# Design review: a minibinder for a Sphingobacterium response regulatory domain

The target is a response regulatory domain-containing protein from Sphingobacterium, possibly just one domain of it: MKKTIVVCDDDKEILNAFSLVLENHYTIVISVANSLVLTEVLDTMNADILFLDIHMHARNGDMILRDLKSSAKYDKLPVIMMSGHIDGRRISLECGAEGFLAKPFELTDLENYIRRFVYESES

The starting design is a 71-residue minibinder: NPPSGATQEELRELDKGVLQQLYRELLKLDVDTEEHRTIVAESKAAIEDPAATAEEFEQLVARAHKFVRDN

Folding the sequences together gives this model.
């Protein structure tokens, strides 16, 4: 059974990079460019991990994450926040994210989060 | 009370876009079943139909996601 990865970022180059990097074998990658509608995607499918950009034009990821963590439906969903800004790691910790991915990111860091939170669920 | 953030057009475009992503995944599957053929045909028809609704896309998204995940 394939694992479902959702990535929410209004930067199409980030979305394309996720698809190219993760497309190949055991994952379904669902890209969401409009953060206003992210919850509809999560309601429609069972995501195994969410990668969520902090600074987006429509709705910022830190507000979205706070809402998700307050929800009994999504409080267990692993969320890795993403940012190219200097305060991104601090914001991610304050919102309760499971991890942080600095832009530009390495494939290895992305794969490590997926392995850790999707495949190594014995923690 | 919080105001709605998404318009009906934004929801329709989201669901269509997600279905398009899943449609590409459906085409990659190496299966030979009636269910696969049906969901491929129905997904393509909805994507190409300017009158297809957000609800129609959402229902196909759920079916396509489950099928791709299970195969």
């Amino acid at each position: 059974m394939k694992k479902t990865i959702v990535v929410c970022d209004d930067d199409k180059e980030i979305l394309n990079a996720f698809s190219l990097v993760l497309e190949n074998h055991y994952t379904i990658v669902i890209s969401v460019a409009n953060s206003l509608v992210l919850t509809e995607v999560l309601d429609t499918m069972n995501a195994d991990i969410l990668f969520l950009d902090i600074h987006m034009h429509a709705r910022n990821g830190d507000m979205i994450l706070r809402d998700l963590k307050s929800s009994a439906k999504y409080d267990k969903l692993p969320v890795i926040m993403m940012s190219g800004h200097i305060d991104g790691r601090r914001i991610s910790l304050e919102c309760g994210a499971e991890g942080f991915l600095a832009k530009p990111f390495e494939l290895t860091d992305l794969e490590n989060y997926i392995r850790r939170f999707v495949y190594e669920s014995e923690s | 009370n919080p105001p709605s953030g998404a318009t009906q057009e934004e929801l329709r475009e989201l669901d269509k876009g997600v279905l398009q992503q899943l449609y590409r995944e459906l085409l990659k599957l190496d299966v030979d079943t009636e269910e696969h053929r049906t969901i491929v045909a129905e997904s393509k028809a909805a994507i190409e139909d300017p009158a297809a609704t957000a609800e129609e896309f959402e229902q196909l998204v759920a079916r396509a996601h489950k099928f791709v995940r299970d195969n």

The site combines target strand residues T4 and T27 to V32, a helix carrying E40, V41 and T44, and adjoining loops. From binder helix 1, L11 and L14 rest against target V37, with L14 also reaching E40 and V41. Binder V18 and L22 cover target I30, binder Q21 meets target S31, and binder K28 forms a salt bridge with target E23. Along helix 3, V61, H65, V68 and R69 run from target T44 to the target's N-terminus.

All structures and effects described here come from computation, and none has been measured in the laboratory. Each variant is compared with the reference, the best design so far, which is initially the starting design.

## Helix 3 and the target's N-terminal side

Binder R69→W gives a large predicted loss. In the reference, R69 lies against target M1, and its backbone hydrogen-bonds to the backbone of target K2. With tryptophan, the binder cannot be placed reliably. A backbone bond does not require arginine, so the rigid indole may instead fit poorly where a flexible side chain sits.

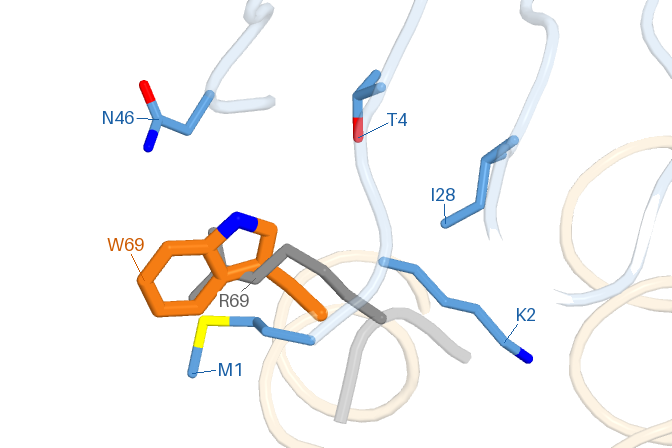
R69→W near target M1, K2 and T4, with the old side chain in gray, the new one in orange and target residues in blue. In every panel, a dashed line is a polar contact in that particular model; the discussion ignores those that don't recur across predictions.

L29→K, in a binder loop, is predicted to diminish binding. The leucine only grazes target K2, and the variant yields no dependable model of the complex. Setting one lysine near another could be repulsive, though so light a contact offers little evidence.

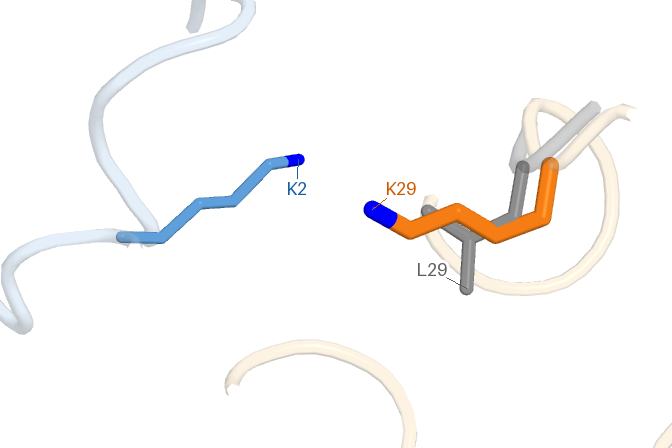
L29→K beside target K2.

Near the binder's C-terminus, D70→L brings a predicted loss. D70 makes only marginal contact with target M1, and the leucine version has no well-defined binding mode. The contacts do not explain the result, although a largely exposed helix end may prefer a polar residue.

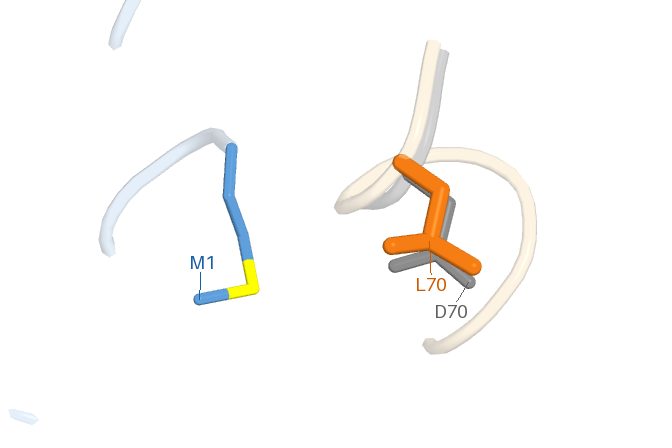
D70→L beside target M1.

The binder edit H65→E is predicted to diminish binding. Histidine both hydrogen-bonds to target T4 and leans on target M45, whereas the glutamate variant's placement is uncertain. A carboxylate can accept hydrogen bonds, but it ordinarily cannot donate one and has no ring to lay against methionine. Either difference could matter.

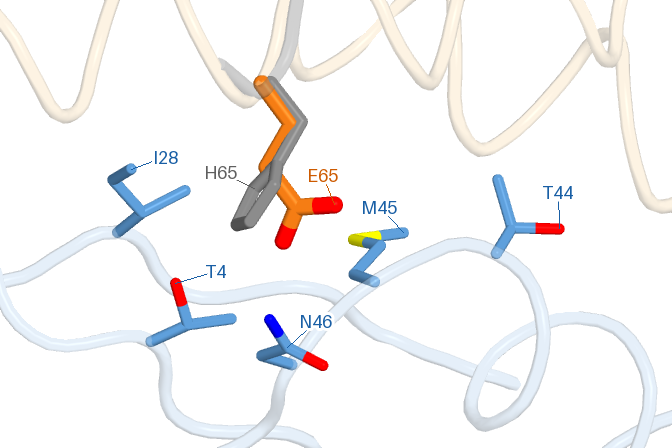
H65→E overlaid on the reference pose, with target T4, I28, T44, M45 and N46.

With D70→E in the binder, predicted binding is essentially unchanged. Glutamate brushes target M1 just as aspartate does. Read alongside the leucine variant, this suggests that polarity or charge matters more here than length. The reference keeps D70.

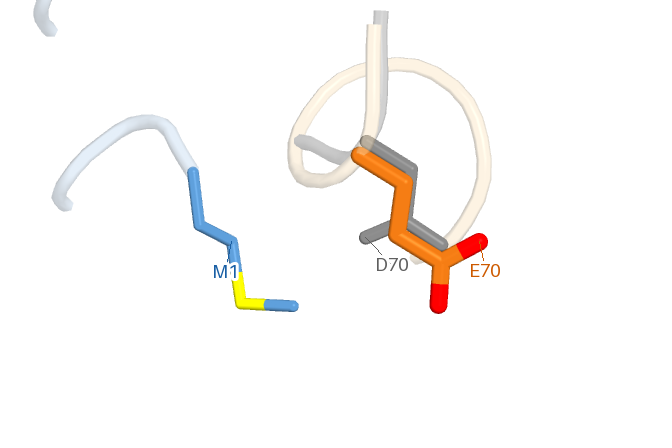
D70→E next to target M1.

For V61→L in binder helix 3, the outcome is a predicted loss. Valine sits against target T44, while leucine leaves the complex without a trustworthy arrangement. Both are hydrophobic, so the longer side chain may simply crowd the space between the helices.

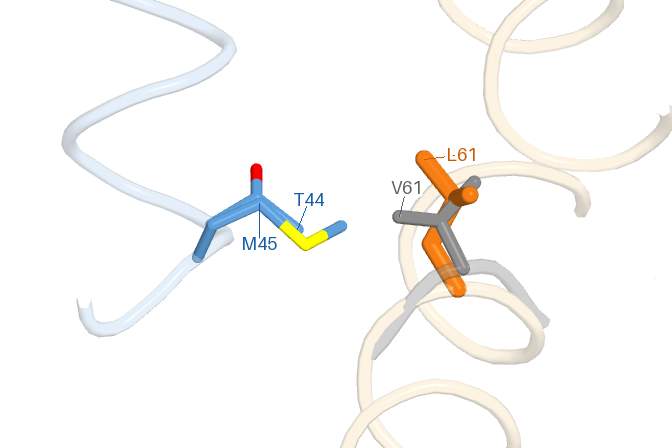
V61→L facing target T44 and M45.

Binder R69→L is predicted to diminish binding. Arginine's contacts with target M1 and K2 give way to an unresolved binding mode. Leucine is much smaller than tryptophan, so bulk alone seems unlikely to explain both results. Arginine's charge or reach may also count.

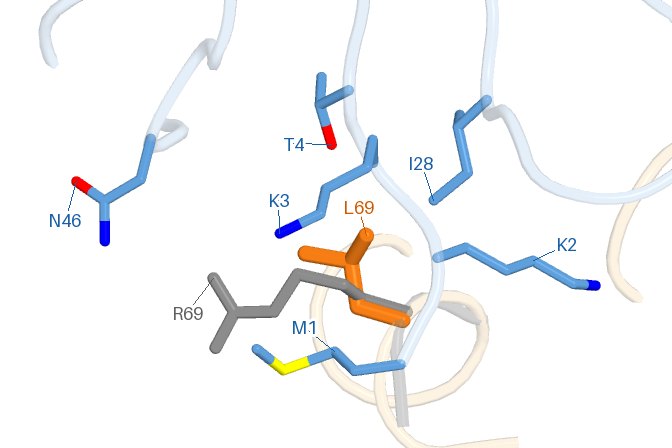
R69→L overlaid on the reference pose, with target M1 to T4, I28 and N46.

## Backbone contacts at target S31 and K2

In binder helix 1, Q21→R produces a large predicted loss. Glutamine fits against target S31 and hydrogen-bonds to its backbone, but the arginine variant cannot be positioned with confidence. Backbone groups offer little freedom to adjust, so a longer, charged side chain plausibly misses the geometry that the amide satisfies.

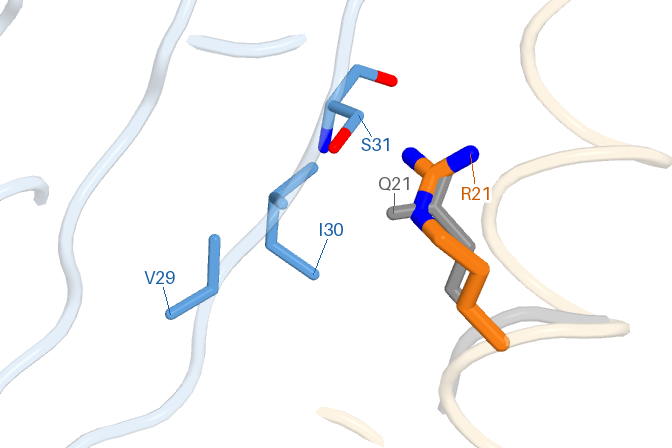
Q21→R overlaid on the reference pose, along target V29, I30 and S31.

R69→F in the binder is predicted to diminish binding sharply. No reliable model shows what replaces the contacts with target M1 and K2. All three hydrophobic replacements fall behind arginine, and the aromatic ones fall furthest. The position appears to favor a flexible, charged side chain and to tolerate rings especially poorly.

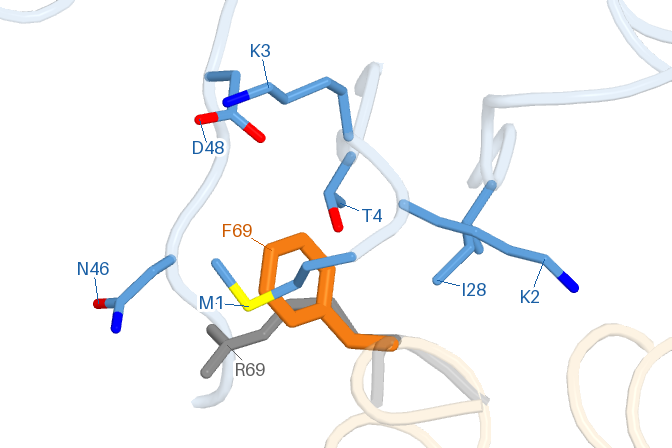
R69→F overlaid on the reference pose, with target residues including M1, K2, T4 and D48.

## The target helix at E40 and T44

Binder D15→F gives a large predicted gain. Aspartate holds a negative charge close to target E40, whereas phenylalanine packs against E40 and T44. The edit probably relieves repulsion while covering the carbon-rich parts of both side chains, although this variant cannot separate those effects.

Other contacts shift too. Binder V68 gains a backbone hydrogen bond to target K2, binder L14 loses its contact with target E40, and the charge of binder E58 no longer lies close to E40. F15 is carried forward in the new reference.

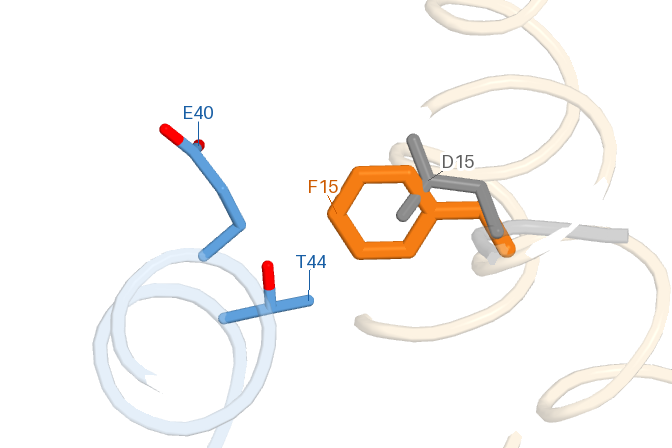
D15→F opposite target E40 and T44.

A predicted loss follows from E58→Y in binder helix 3. Glutamate hydrogen-bonds to target T44 in the reference, and tyrosine merely rests against it. Meanwhile, binder F15 exchanges its contact with T44 for one with target V41. The tyrosine ring may both forfeit a polar interaction and displace the phenylalanine.

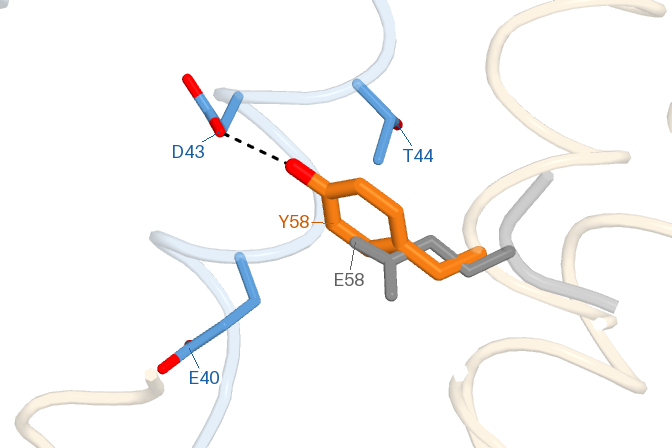
E58→Y near target E40, D43 and T44.

## The flanks at target I28 and L36

Binder V68→Q is predicted to diminish binding. Glutamine retains valine's contact with target I28 but loses the backbone hydrogen bond to target K2. Elsewhere, binder H65 reaches I28, and binder R69 adds hydrogen bonds to target T4 and the backbone of N46. These additions evidently do not compensate, perhaps because compact, nonpolar valine suits I28 and seats the helix end better.

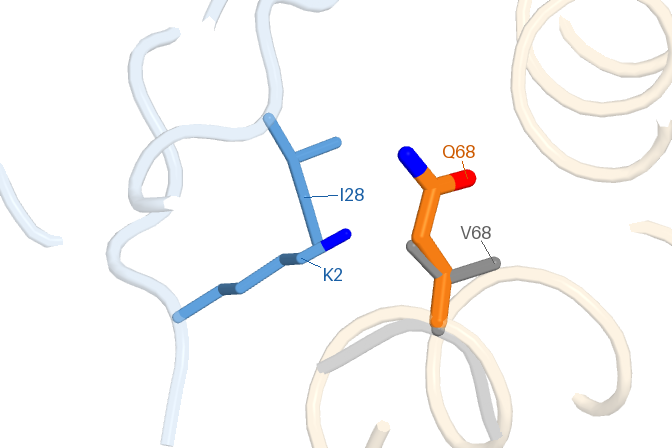
V68→Q beside target K2 and I28.

In the binder's N-terminal loop, A6→D results in a predicted loss. Alanine lightly touches target L36 and V37, while aspartate keeps no consistent contact with the target. Binder F15 picks up target V41, without offsetting the change. A carboxylate is probably a poor match for this nonpolar patch.

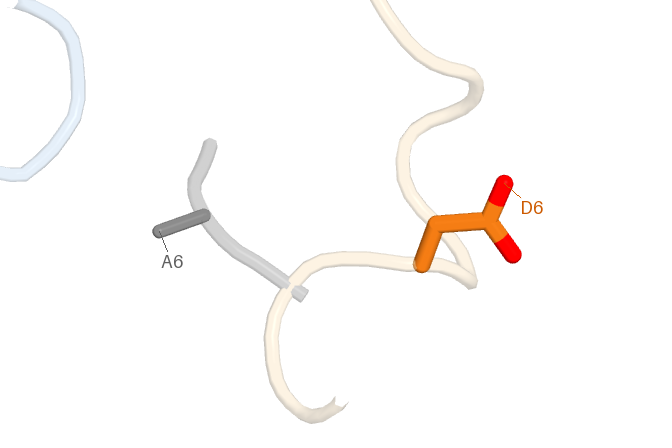
A6→D with the old binder overlaid on the new pose and no target residue near enough to be drawn.

## Polar contacts from the target helix to the strand

The binder edit E58→R is predicted to boost binding. In this comparison, the hydrogen bond to target T44 is replaced by packing against it. Tyrosine also removes the acid and touches T44, yet gives a predicted loss, so arginine's positive charge near target E40, or its flexibility, is the likelier cause. R58 joins F15 in the reference.

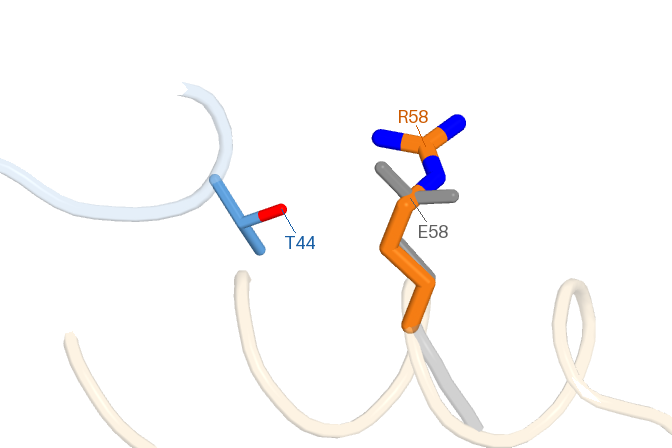
E58→R beside target T44.

E25→R in binder helix 1 brings a predicted gain. Glutamate has no persistent target partner. Arginine lies against target E23, forms a salt bridge with it, and hydrogen-bonds to the backbones of target N24 and T27. It also approaches the like charge of target K2, but the new interactions appear to outweigh that cost. R25 is carried into the reference.

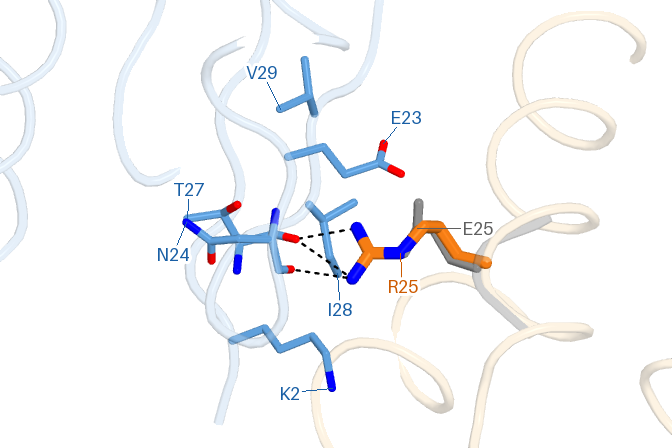
E25→R among target K2, E23, N24 and T27.

Binder Q21→E is predicted to diminish binding greatly. The hydrogen bond to the backbone of target S31 disappears, and glutamate only skims target V29, I30 and S31. Binder L22 also loses target I30, although binder S4 gains a hydrogen bond to target E40. Glutamate has glutamine's shape but lacks its donor group, while arginine has donors but a different shape. Together they suggest that this position needs a neutral amide of the proper length.

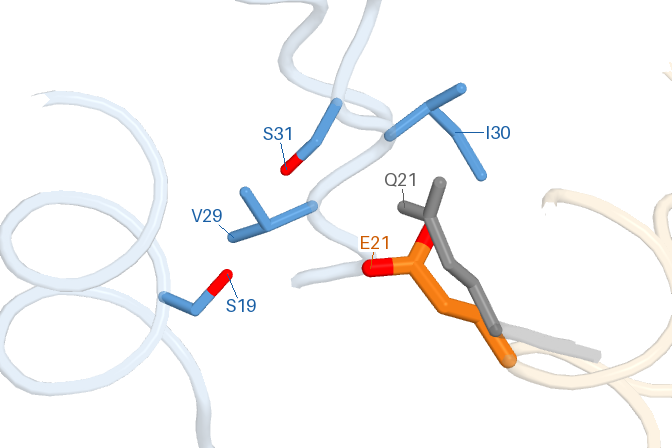
Q21→E near target S19, V29, I30 and S31.

## The whole interface

The best design carries D15→F, E25→R and E58→R: NPPSGATQEELRELFKGVLQQLYRRLLKLDVDTEEHRTIVAESKAAIEDPAATAEEFRQLVARAHKFVRDN

It shows a large predicted gain over the start, and its interface is modelled with confidence. In this model, binder R58 forms a salt bridge with target E40 and both packs against and hydrogen-bonds to T44, which supports a role for its charge.

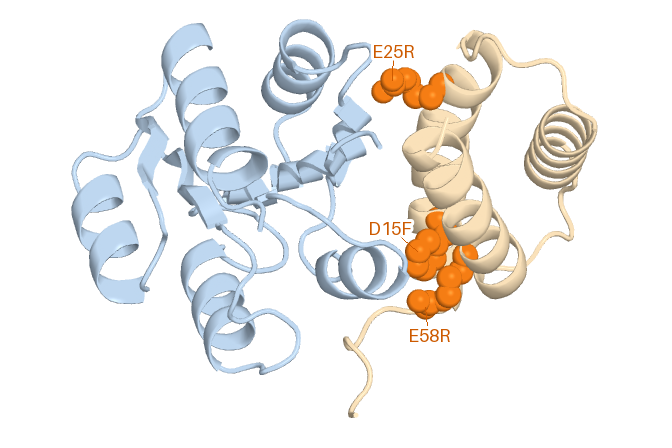
The final complex, with the target in pale blue, the binder in pale orange and side chains that differ from the start as orange spheres.

The predictions favor a binder with a nonpolar core of contacts: L11 and L14 over target V37, F15 against target E40 and T44, V18 and L22 over target I30, and compact valines at 61 and 68 against target T44 and I28. Around that core, they favor arginines at binder positions 25 and 58, facing target E23 and E40. They also favor keeping the binder's polar anchors, with Q21 at target S31, H65 at target T4 and M45, and R69 at target M1 and K2.

On the binder, the predictions argue against acids at 6, 15, 21 and 65, arginine at 21, lysine at 29 and tyrosine at 58. They likewise disfavor leucine at 61 or 70, glutamine at 68, and hydrophobic replacements at 69, above all aromatic ones.